The target was a PKHD-type hydroxylase from Bacteroidota.

Target sequence: MAIFKPFRQVQQIKRKDLNHDLVDYVCLPGCFNAAEVQAIRTLWNDAEAEDSRVNVSGVAKDYSELRKSRVMFIDAMKENDWIYNRLAEACLQVNMNRFKFDITGFQTKLQLATYGPDDFFEWHMDYGVGDVSDRKLSITVQLSDPSEYEDGDLQFMINHKAFSAPKELGTAIIFPSYAMHRVLPVASGQRQSIVGWIGGAPFR

Starting nanobody, numbered sequentially along the chain: QVQLVESGGGLVQPGRSLRLSCAASGYSIRFFGVAWYRQAPGKQRELVASIAALGKTDYADSVKGRFTISRDNGKNTVYLQMNSLKPEDTAVYYCNVENSKYWGQGTQVTVSS

Here is the predicted structure of the unmutated complex.
């Protein structure tokens, strides 16, 4: 007959991968300095800009009820390599240190967005069905100084609460593409940002 | 002007090798995945191999172990090394920057005795 002795010492397993922060985005202040932000903003060309779209049932559509803004796509031309490289480096570092997704590279070209008065983006995820189904990380960088506009916060929904992200000029916010977020209506001025998406393998 | 140019196709005997090149100009492919597709007459275009910006590769089952995709970002070029070629590999081969409208014109590969 085996006699089981009391086990007085149990090695504590520390759950090192737990997120104890209230939010699941990472903030990188100074991703671009003021001169670099201005260089990016000079890429804006109204003739190349178009009304924003949303992905509905796997199809990009113009639904002003869900998103209203002007957008311009930034191709990986040689003169734009430094923008792509900076964002790629930021995403690689944040992924290695926090999210650890199996990532592959940019999912599509960068998007420069301008929100004027009453412009907004309702609650959404960047991940979805169809053409965006391989998105893993999203990055957005503030290109407007907060003094240039009113309201227009980028917010994240964590559980049942909304949180405004930092908005200092040149600050990058990196988050899982499944994170629910919005841009509140801009009351006055213009809020500009540049956005990118990193693709990868299915979430594990 | 963005341009993808495939080269290296030709007529070869079964069992031989070819190396295809896809050279990009006007666009930095190093930030994106690139894929090789092929289309035989009367058939749908099919994925052959892909290589991610960060280097991860994937292959169709029909070519796994025989074909190798690689990239040289310094030359803005992606390669497809095709070994142990079979008549079933006969097709026009195209390269594509993934999730984009950028395609090459194609290069013909013909495997026949």
């Amino acid at each position: 007959m085996a006699i089981f002795k009391p086990f007085r010492q149990v090695q504590q397993i520390k759950r090192k991968d737990l997120n104890h922060d209230l939010v699941d985005y990472v903030c990188l202040p100074g991703c671009f300095n003021a001169a670099e932000v201005q260089a990016i903003r000079t890429l804006w060309n109204d003739a190349e800009a178009e009304d924003s779209r949303v992905n509905v049932s796997g199809v990009a559509k113009d639904y002003s009820e869900l998103r209203k803004s002007r957008v311009m796509f930034i191709d990986a031309m040689k003169e734009n390599d430094w923008i792509y490289n900076r964002l790629a480096e930021a995403c690689l570092q944040v992924n290695m240190n926090r999210f650890k997704f199996d990532i592959t590279g940019f999912q599509t070209k960068l998007q420069l967005a301008t929100y004027g008065p009453d412009d907004f983006f309702e609650w959404h995820m960047d991940y979805g069905v169809g053409d965006v189904s391989d998105r893993k990380l999203s990055i957005t960088v503030q290109l407007s100084d907060p003094s240039e506009y009113e309201d227009g916060d980028l917010q994240f929904m964590i559980n049942h609460k909304a949180f405004s992200a930092p908005k200092e000029l040149g600050t990058a916010i990196i988050f899982p593409s499944y994170a629910m977020h919005r841009v509140l209506p801009v009351a006055s001025g213009q809020r500009q940002s540049i956005v990118g998406w990193i693709g990868g393998a299915p979430f594990r | 002007q963005v341009q993808l140019v495939e080269s290296g196709g030709g007529l070869v005997q079964p069992g031989r090798s070819l190396r295809l090149s896809c050279a990009a100009s006007g666009y930095s492919i190093r930030f994106f995945g690139v894929a090789w597709y092929r289309q035989a007459p009367g058939k749908q275009r099919e994925l052959v191999a892909s290589i991610a910006a960060l280097g991860k590769t994937d292959y169709a089952d029909s070519v796994k172990g025989r074909f190798t995709i690689s990239r040289d970002n310094g030359k803005n070029t992606v390669y497809l090394q095709m070994n142990s070629l079979k008549p079933e590999d006969t097709a026009v081969y195209y390269c594509n920057v993934e999730n984009s409208k950028y395609w090459g014109q194609g290069t013909q590969v013909t495997v026949s005795s």

Every structure and binding outcome described here was predicted by computation rather than measured.

## Mutant 1: Y102T

With Y102T in the binder's CDR3, interaction with the target was predicted to be strongly disfavoured. The tyrosine had formed a hydrogen bond with D75, in a target loop, whereas threonine made no lasting contact. Threonine also carries a hydroxyl, but probably held it too close to the backbone to span the gap. A new salt bridge between binder K101 and target D131 did not make up the loss, and the starting design remained the current lead.

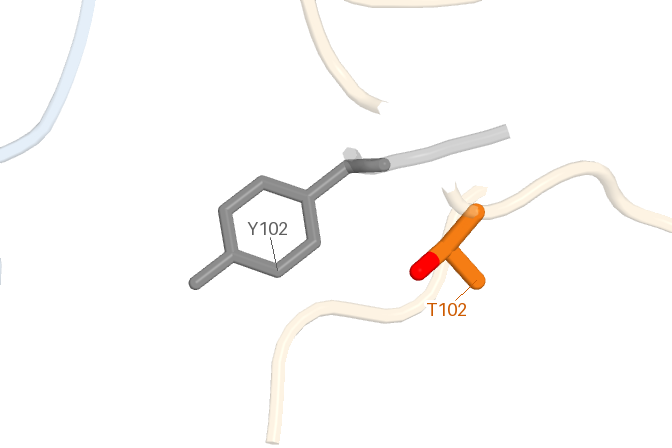
Y102T, with the old binder laid onto the new pose, the old side chain gray and the new one orange; target residues, blue in the close-ups, are too distant to be drawn here. Throughout, dashed lines are the polar contacts of just the one model drawn; the description keeps to bonds found in a majority of the models.

## Mutant 2: F31W

The F31W substitution in CDR1 boosted predicted affinity for the target. Phenylalanine had rested against target D81, Y84, N85 and F106, with a backbone hydrogen bond to F106. Tryptophan gave up the D81 contact, kept the rest, and extended along the target helix to A88, E89 and L92. It also formed a hydrogen bond with N85, while binder Y102 settled against target D75.

The indole ring offers both a broader nonpolar face and an NH donor, which plausibly suited this partly hydrophobic, partly polar surface. This mutant became the current lead.

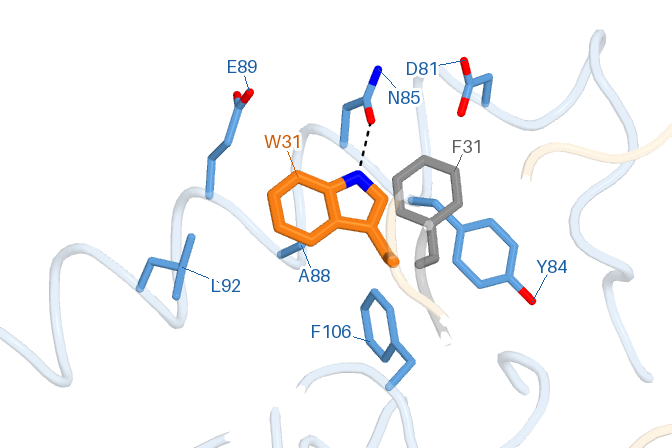
F31W beside target D81, Y84, N85, A88, E89, L92 and F106.

## Mutant 3: R30Y

R30Y, also in CDR1, was computed to be highly detrimental. In the current lead, the arginine had formed a salt bridge with E89 on the target helix. Tyrosine found no steady partner, and binder Y27 and Y102 both lost their packing against target D75. A neutral, rigid ring was presumably a poor replacement for a flexible cation opposite a carboxylate. R30 was retained.

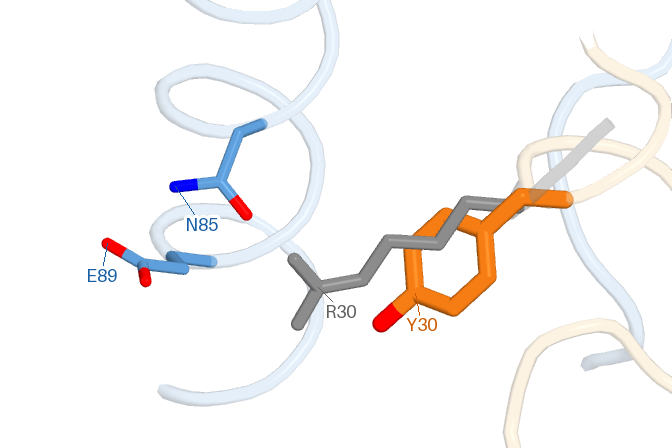
R30Y with target N85 and E89.

## Mutant 4: R30Q

For the R30Q mutant, predicted affinity declined. The salt bridge to target E89 disappeared again, and glutamine only grazed target N85. Binder V2 lost contact with target M77, and Y27 and Y102 no longer lay against target D75. A flexible polar side chain cost less than tyrosine had, but both results suggested that the charge or reach of arginine mattered. The current lead was unchanged.

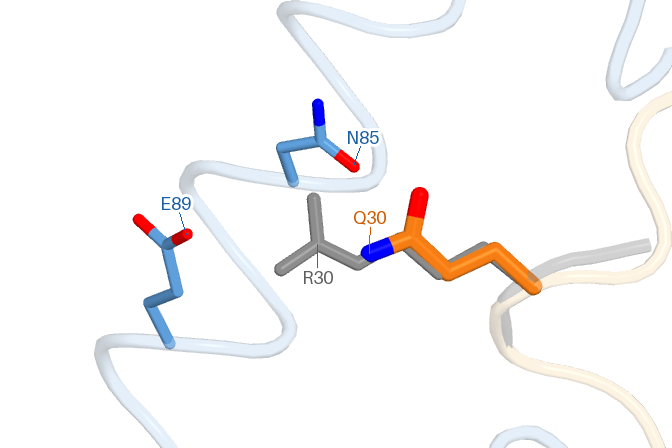
R30Q with target N85 and E89.

## Mutant 5: Y102H

Next to the current lead, the Y102H mutant was predicted to bind the target less well. Tyrosine had both leaned on target D75 and hydrogen-bonded to it; histidine sustained neither interaction. The contacts of binder V2 with target M77 and binder Y27 with target D75 also went. Although aromatic and able to donate a hydrogen bond, histidine is shorter and probably could not reach the carboxylate. Y102 was kept.

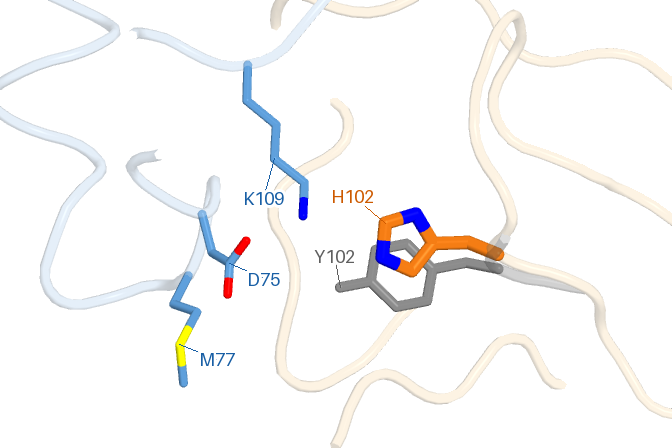
Y102H with target D75, M77 and K109.

## Mutant 6: Y102D

With Y102D, the modelled interaction was heavily disfavoured. Aspartate lost the tyrosine's hold on target D75 and gained no stable contact of its own. Binder W31 acquired a hydrogen bond to target D81, but binder S28 lost one to the same residue, and V2 and Y27 lost packing against the target loop.

Charge repulsion from D75 may have contributed. Neutral threonine had also fared very poorly, however, so insufficient reach was the simpler shared explanation. The substitution was discarded.

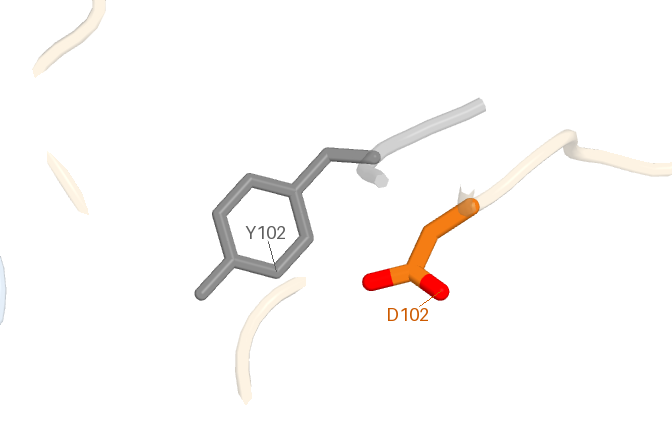
Y102D, with the old binder laid onto the new pose and no target residue near enough to be drawn.

## Mutant 7: Y27W

The Y27W substitution in CDR1 severely compromised predicted affinity. Tyrosine had lain against target D75 and A76, whereas tryptophan touched A76 and K109 and left D75. Several other binder contacts vanished: V2 with target M77, F32 with target T108, and the hydrogen bond from Y102 to target D75. The bulkier ring apparently could not sit where tyrosine had without disturbing its neighbours. The current lead kept Y27.

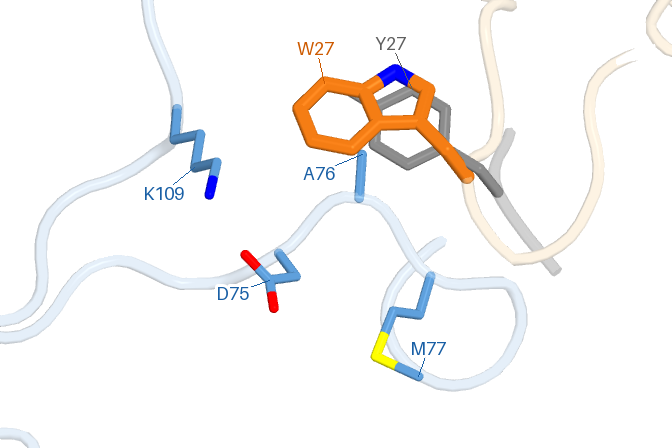
Y27W among target D75, A76, M77 and K109.

## Mutant 8: A53T

The computed verdict on A53T, in CDR2, was strongly detrimental. Alanine had made a backbone-to-backbone hydrogen bond with T104, in a target strand. Threonine preserved it and added a hydrogen bond to the T104 backbone, but the binder's pose shifted. Binder W31 traded its hydrogen bond with target N85 for bonding and packing with D81, while V2 and Y27 lost their contacts with target M77 and D75, respectively.

A branched side chain may have been hard to accommodate where the backbones ran so close, and the local gain seemed to come at the expense of the wider fit. A53 was retained.

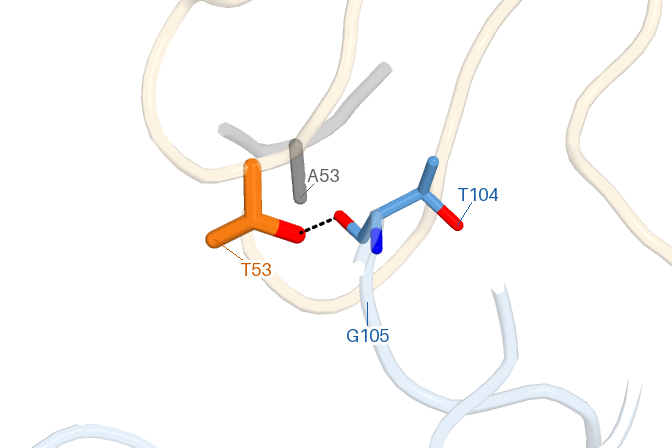
A53T beside target T104 and G105.

## Mutant 9: F32N

For F32N in CDR1, the expected affinity fell. Phenylalanine had nestled among target A76, Y84, F106 and T108; asparagine merely brushed A76, Y84 and F106. Binder Y27 gained a hydrogen bond to target D75 and contact with M77, and binder N99 came against target Q107, though Y102 lost its packing on D75. These adjustments apparently could not compensate for placing a small polar amide in a largely nonpolar site. The current lead stood.

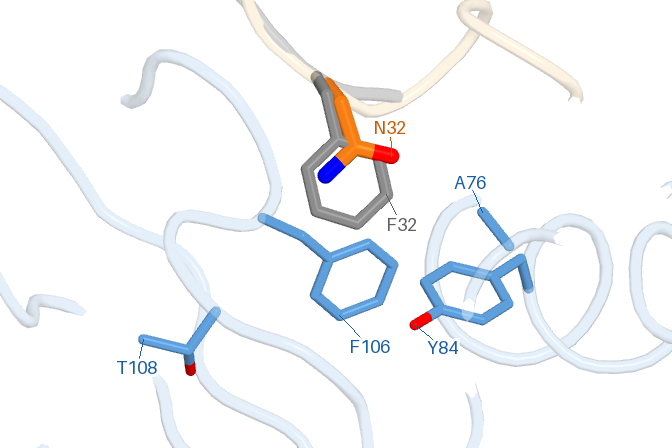
F32N among target A76, Y84, F106 and T108.

## Mutant 10: L54M

Compared with the current lead, the CDR2 mutant L54M bound worse in the prediction. Methionine touched target L92, I103 and T104, just as leucine had, but the backbone hydrogen bond to T104 was lost. So were the contacts of binder V2 with target M77 and binder Y27 with target D75. Hydrophobicity alone seemed insufficient, and leucine's compact, branched shape may have positioned the backbone better against the strand. L54 was kept.

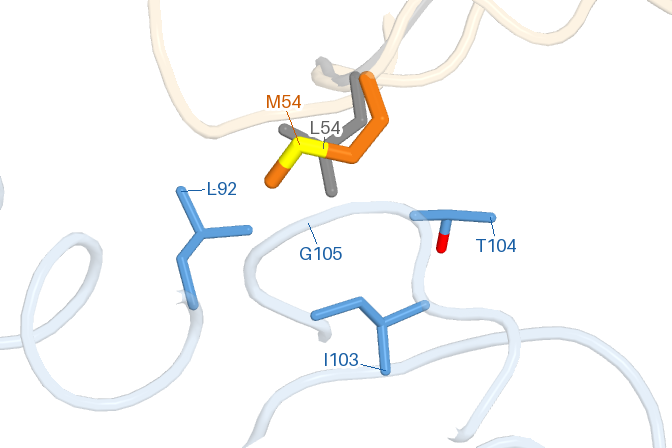
L54M with target L92, I103, T104 and G105.

## Mutant 11: G26Q

With G26Q in CDR1, interaction with the target was predicted to be favoured. Glycine had only skimmed target M77 and K78, whereas glutamine formed a backbone-to-backbone hydrogen bond with K78. Because that bond did not use the side chain, the benefit may have come from restricting a flexible glycine backbone to a suitable conformation. This mutant, carrying both F31W and G26Q, became the current lead.

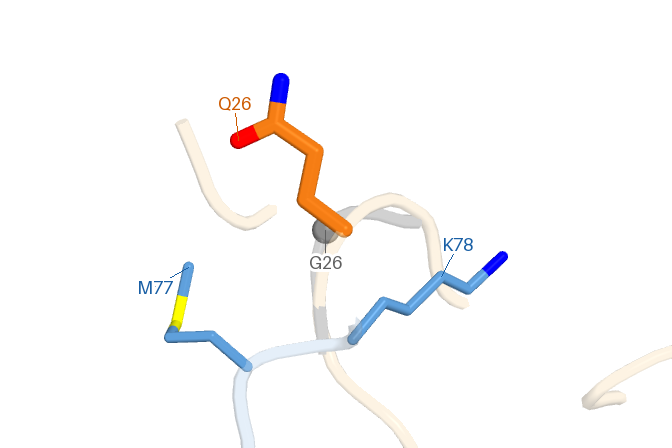
G26Q beside target M77 and K78.

## Mutant 12: Y27A

The Y27A substitution sharply reduced modelled affinity. In place of tyrosine's packing against target D75 and A76, alanine made only glancing contact with A76 and M77. Binder Q26 lost its new hydrogen bond to target K78, and binder V2 and F32 parted from target M77 and A76, respectively. The ring therefore appeared to support the surrounding interface as well as touch the target itself. The substitution was not carried forward.

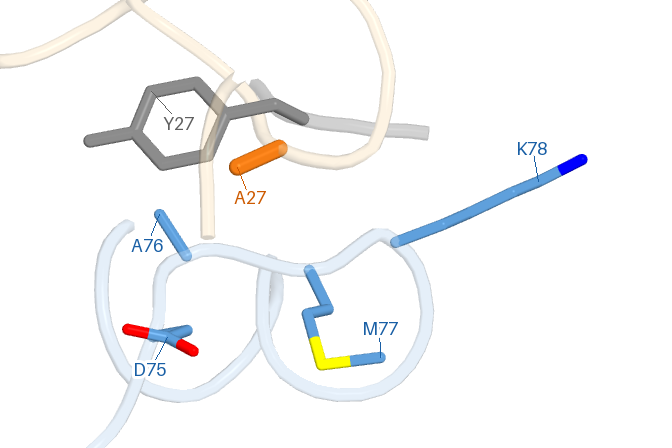
Y27A with target D75, A76, M77 and K78.

## Mutant 13: Y27T

Y27T was predicted to be very detrimental. Threonine retained contact with target A76 but not D75. The hydrogen bonds from binder Q26 to target K78 and binder S28 to target D81 were lost, as was the contact of V2 with target M77. Binder W31 gained a hydrogen bond to target D81 and F32 reached target K109, but a hydroxyl on a short side chain seemed no substitute for the full ring. Y27 stayed.

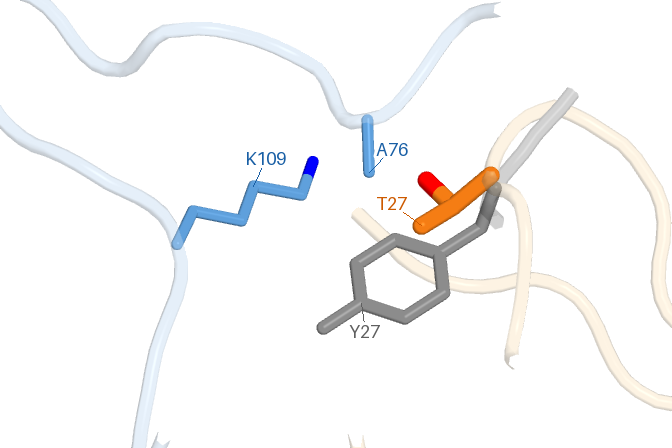
Y27T, with the old binder laid onto the new pose, near target A76 and K109.

## Mutant 14: Y27L

For the Y27L mutant, computed affinity declined. Leucine still rested on target A76 but missed D75, and binder Y102 lost both its hydrogen bond and its packing with D75. The penalty was smaller than with alanine, threonine or tryptophan, suggesting that a medium-sized hydrophobic group partly filled the space. None of these replacements preserved tyrosine's contact with D75, and the current lead was retained.

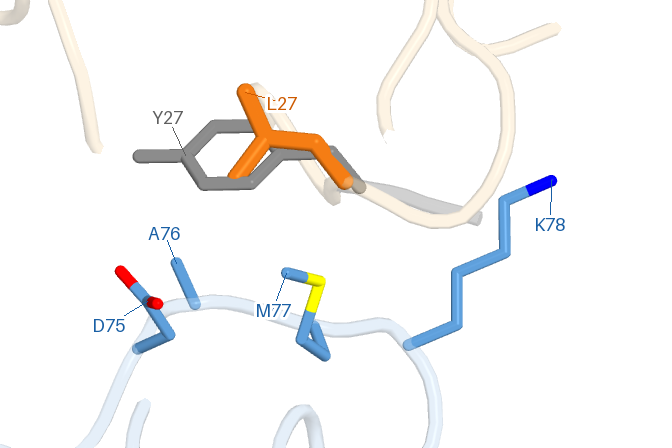
Y27L with target D75, A76, M77 and K78.

## Mutant 15: F32G

Next to the current lead, the F32G mutant was expected to bind far more weakly. Glycine kept none of phenylalanine's contacts with target A76, Y84, F106 and T108. Removing the side chain probably left this site empty and may also have loosened CDR1, consistent with a greater cost than for asparagine. F32 was kept.

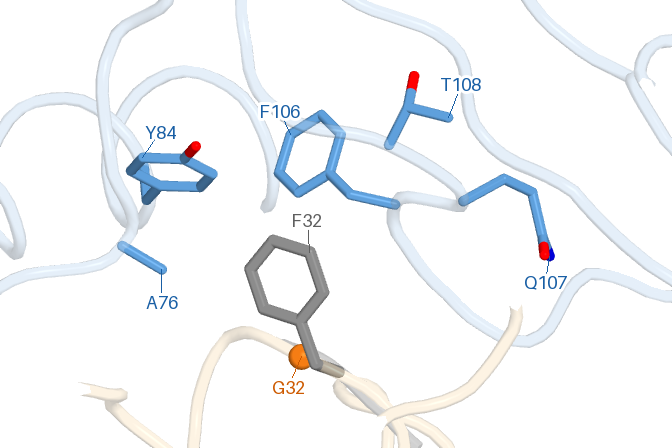
F32G with target A76, Y84, F106, Q107 and T108.

## The final design

The best design combined F31W and G26Q. It was predicted to bind far better than the starting nanobody, and its interface was modelled with confidence.

Final sequence: QVQLVESGGGLVQPGRSLRLSCAASQYSIRWFGVAWYRQAPGKQRELVASIAALGKTDYADSVKGRFTISRDNGKNTVYLQMNSLKPEDTAVYYCNVENSKYWGQGTQVTVSS

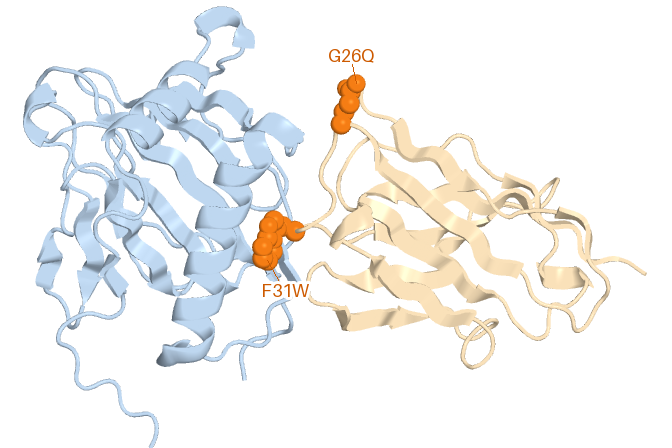
The final complex, with the target pale blue, the binder pale orange and the side chains that differ from the start shown as orange spheres.

## What the target wants from a binder

The predictions favoured an aromatic CDR1, with each ring matched to its site. Tryptophan at binder position 31 covered the target helix from Y84 to L92 and hydrogen-bonded to N85, while phenylalanine at 32 filled the site bounded by target A76, Y84, F106 and T108. Tyrosines at binder positions 27 and 102 engaged target D75 and outperformed every replacement tried. Arginine was preferred at 30, probably for its access to target E89, although that salt bridge was not among the final model's main contacts.

Backbone hydrogen bonds secured this arrangement: binder Q26 with target K78, S28 with A76, W31 with F106, and A53 and L54 with T104. These were best served by glutamine rather than glycine at 26, a small side chain at 53 and leucine at 54. Binder N99 added hydrogen bonding to target Q107.

The predictions argued against shortening the side chains at binder positions 27, 32 or 102, enlarging those at 27 or 53, or removing the charge at 30. They favoured added bulk or a new hydrogen bond only where the surrounding fit was largely preserved.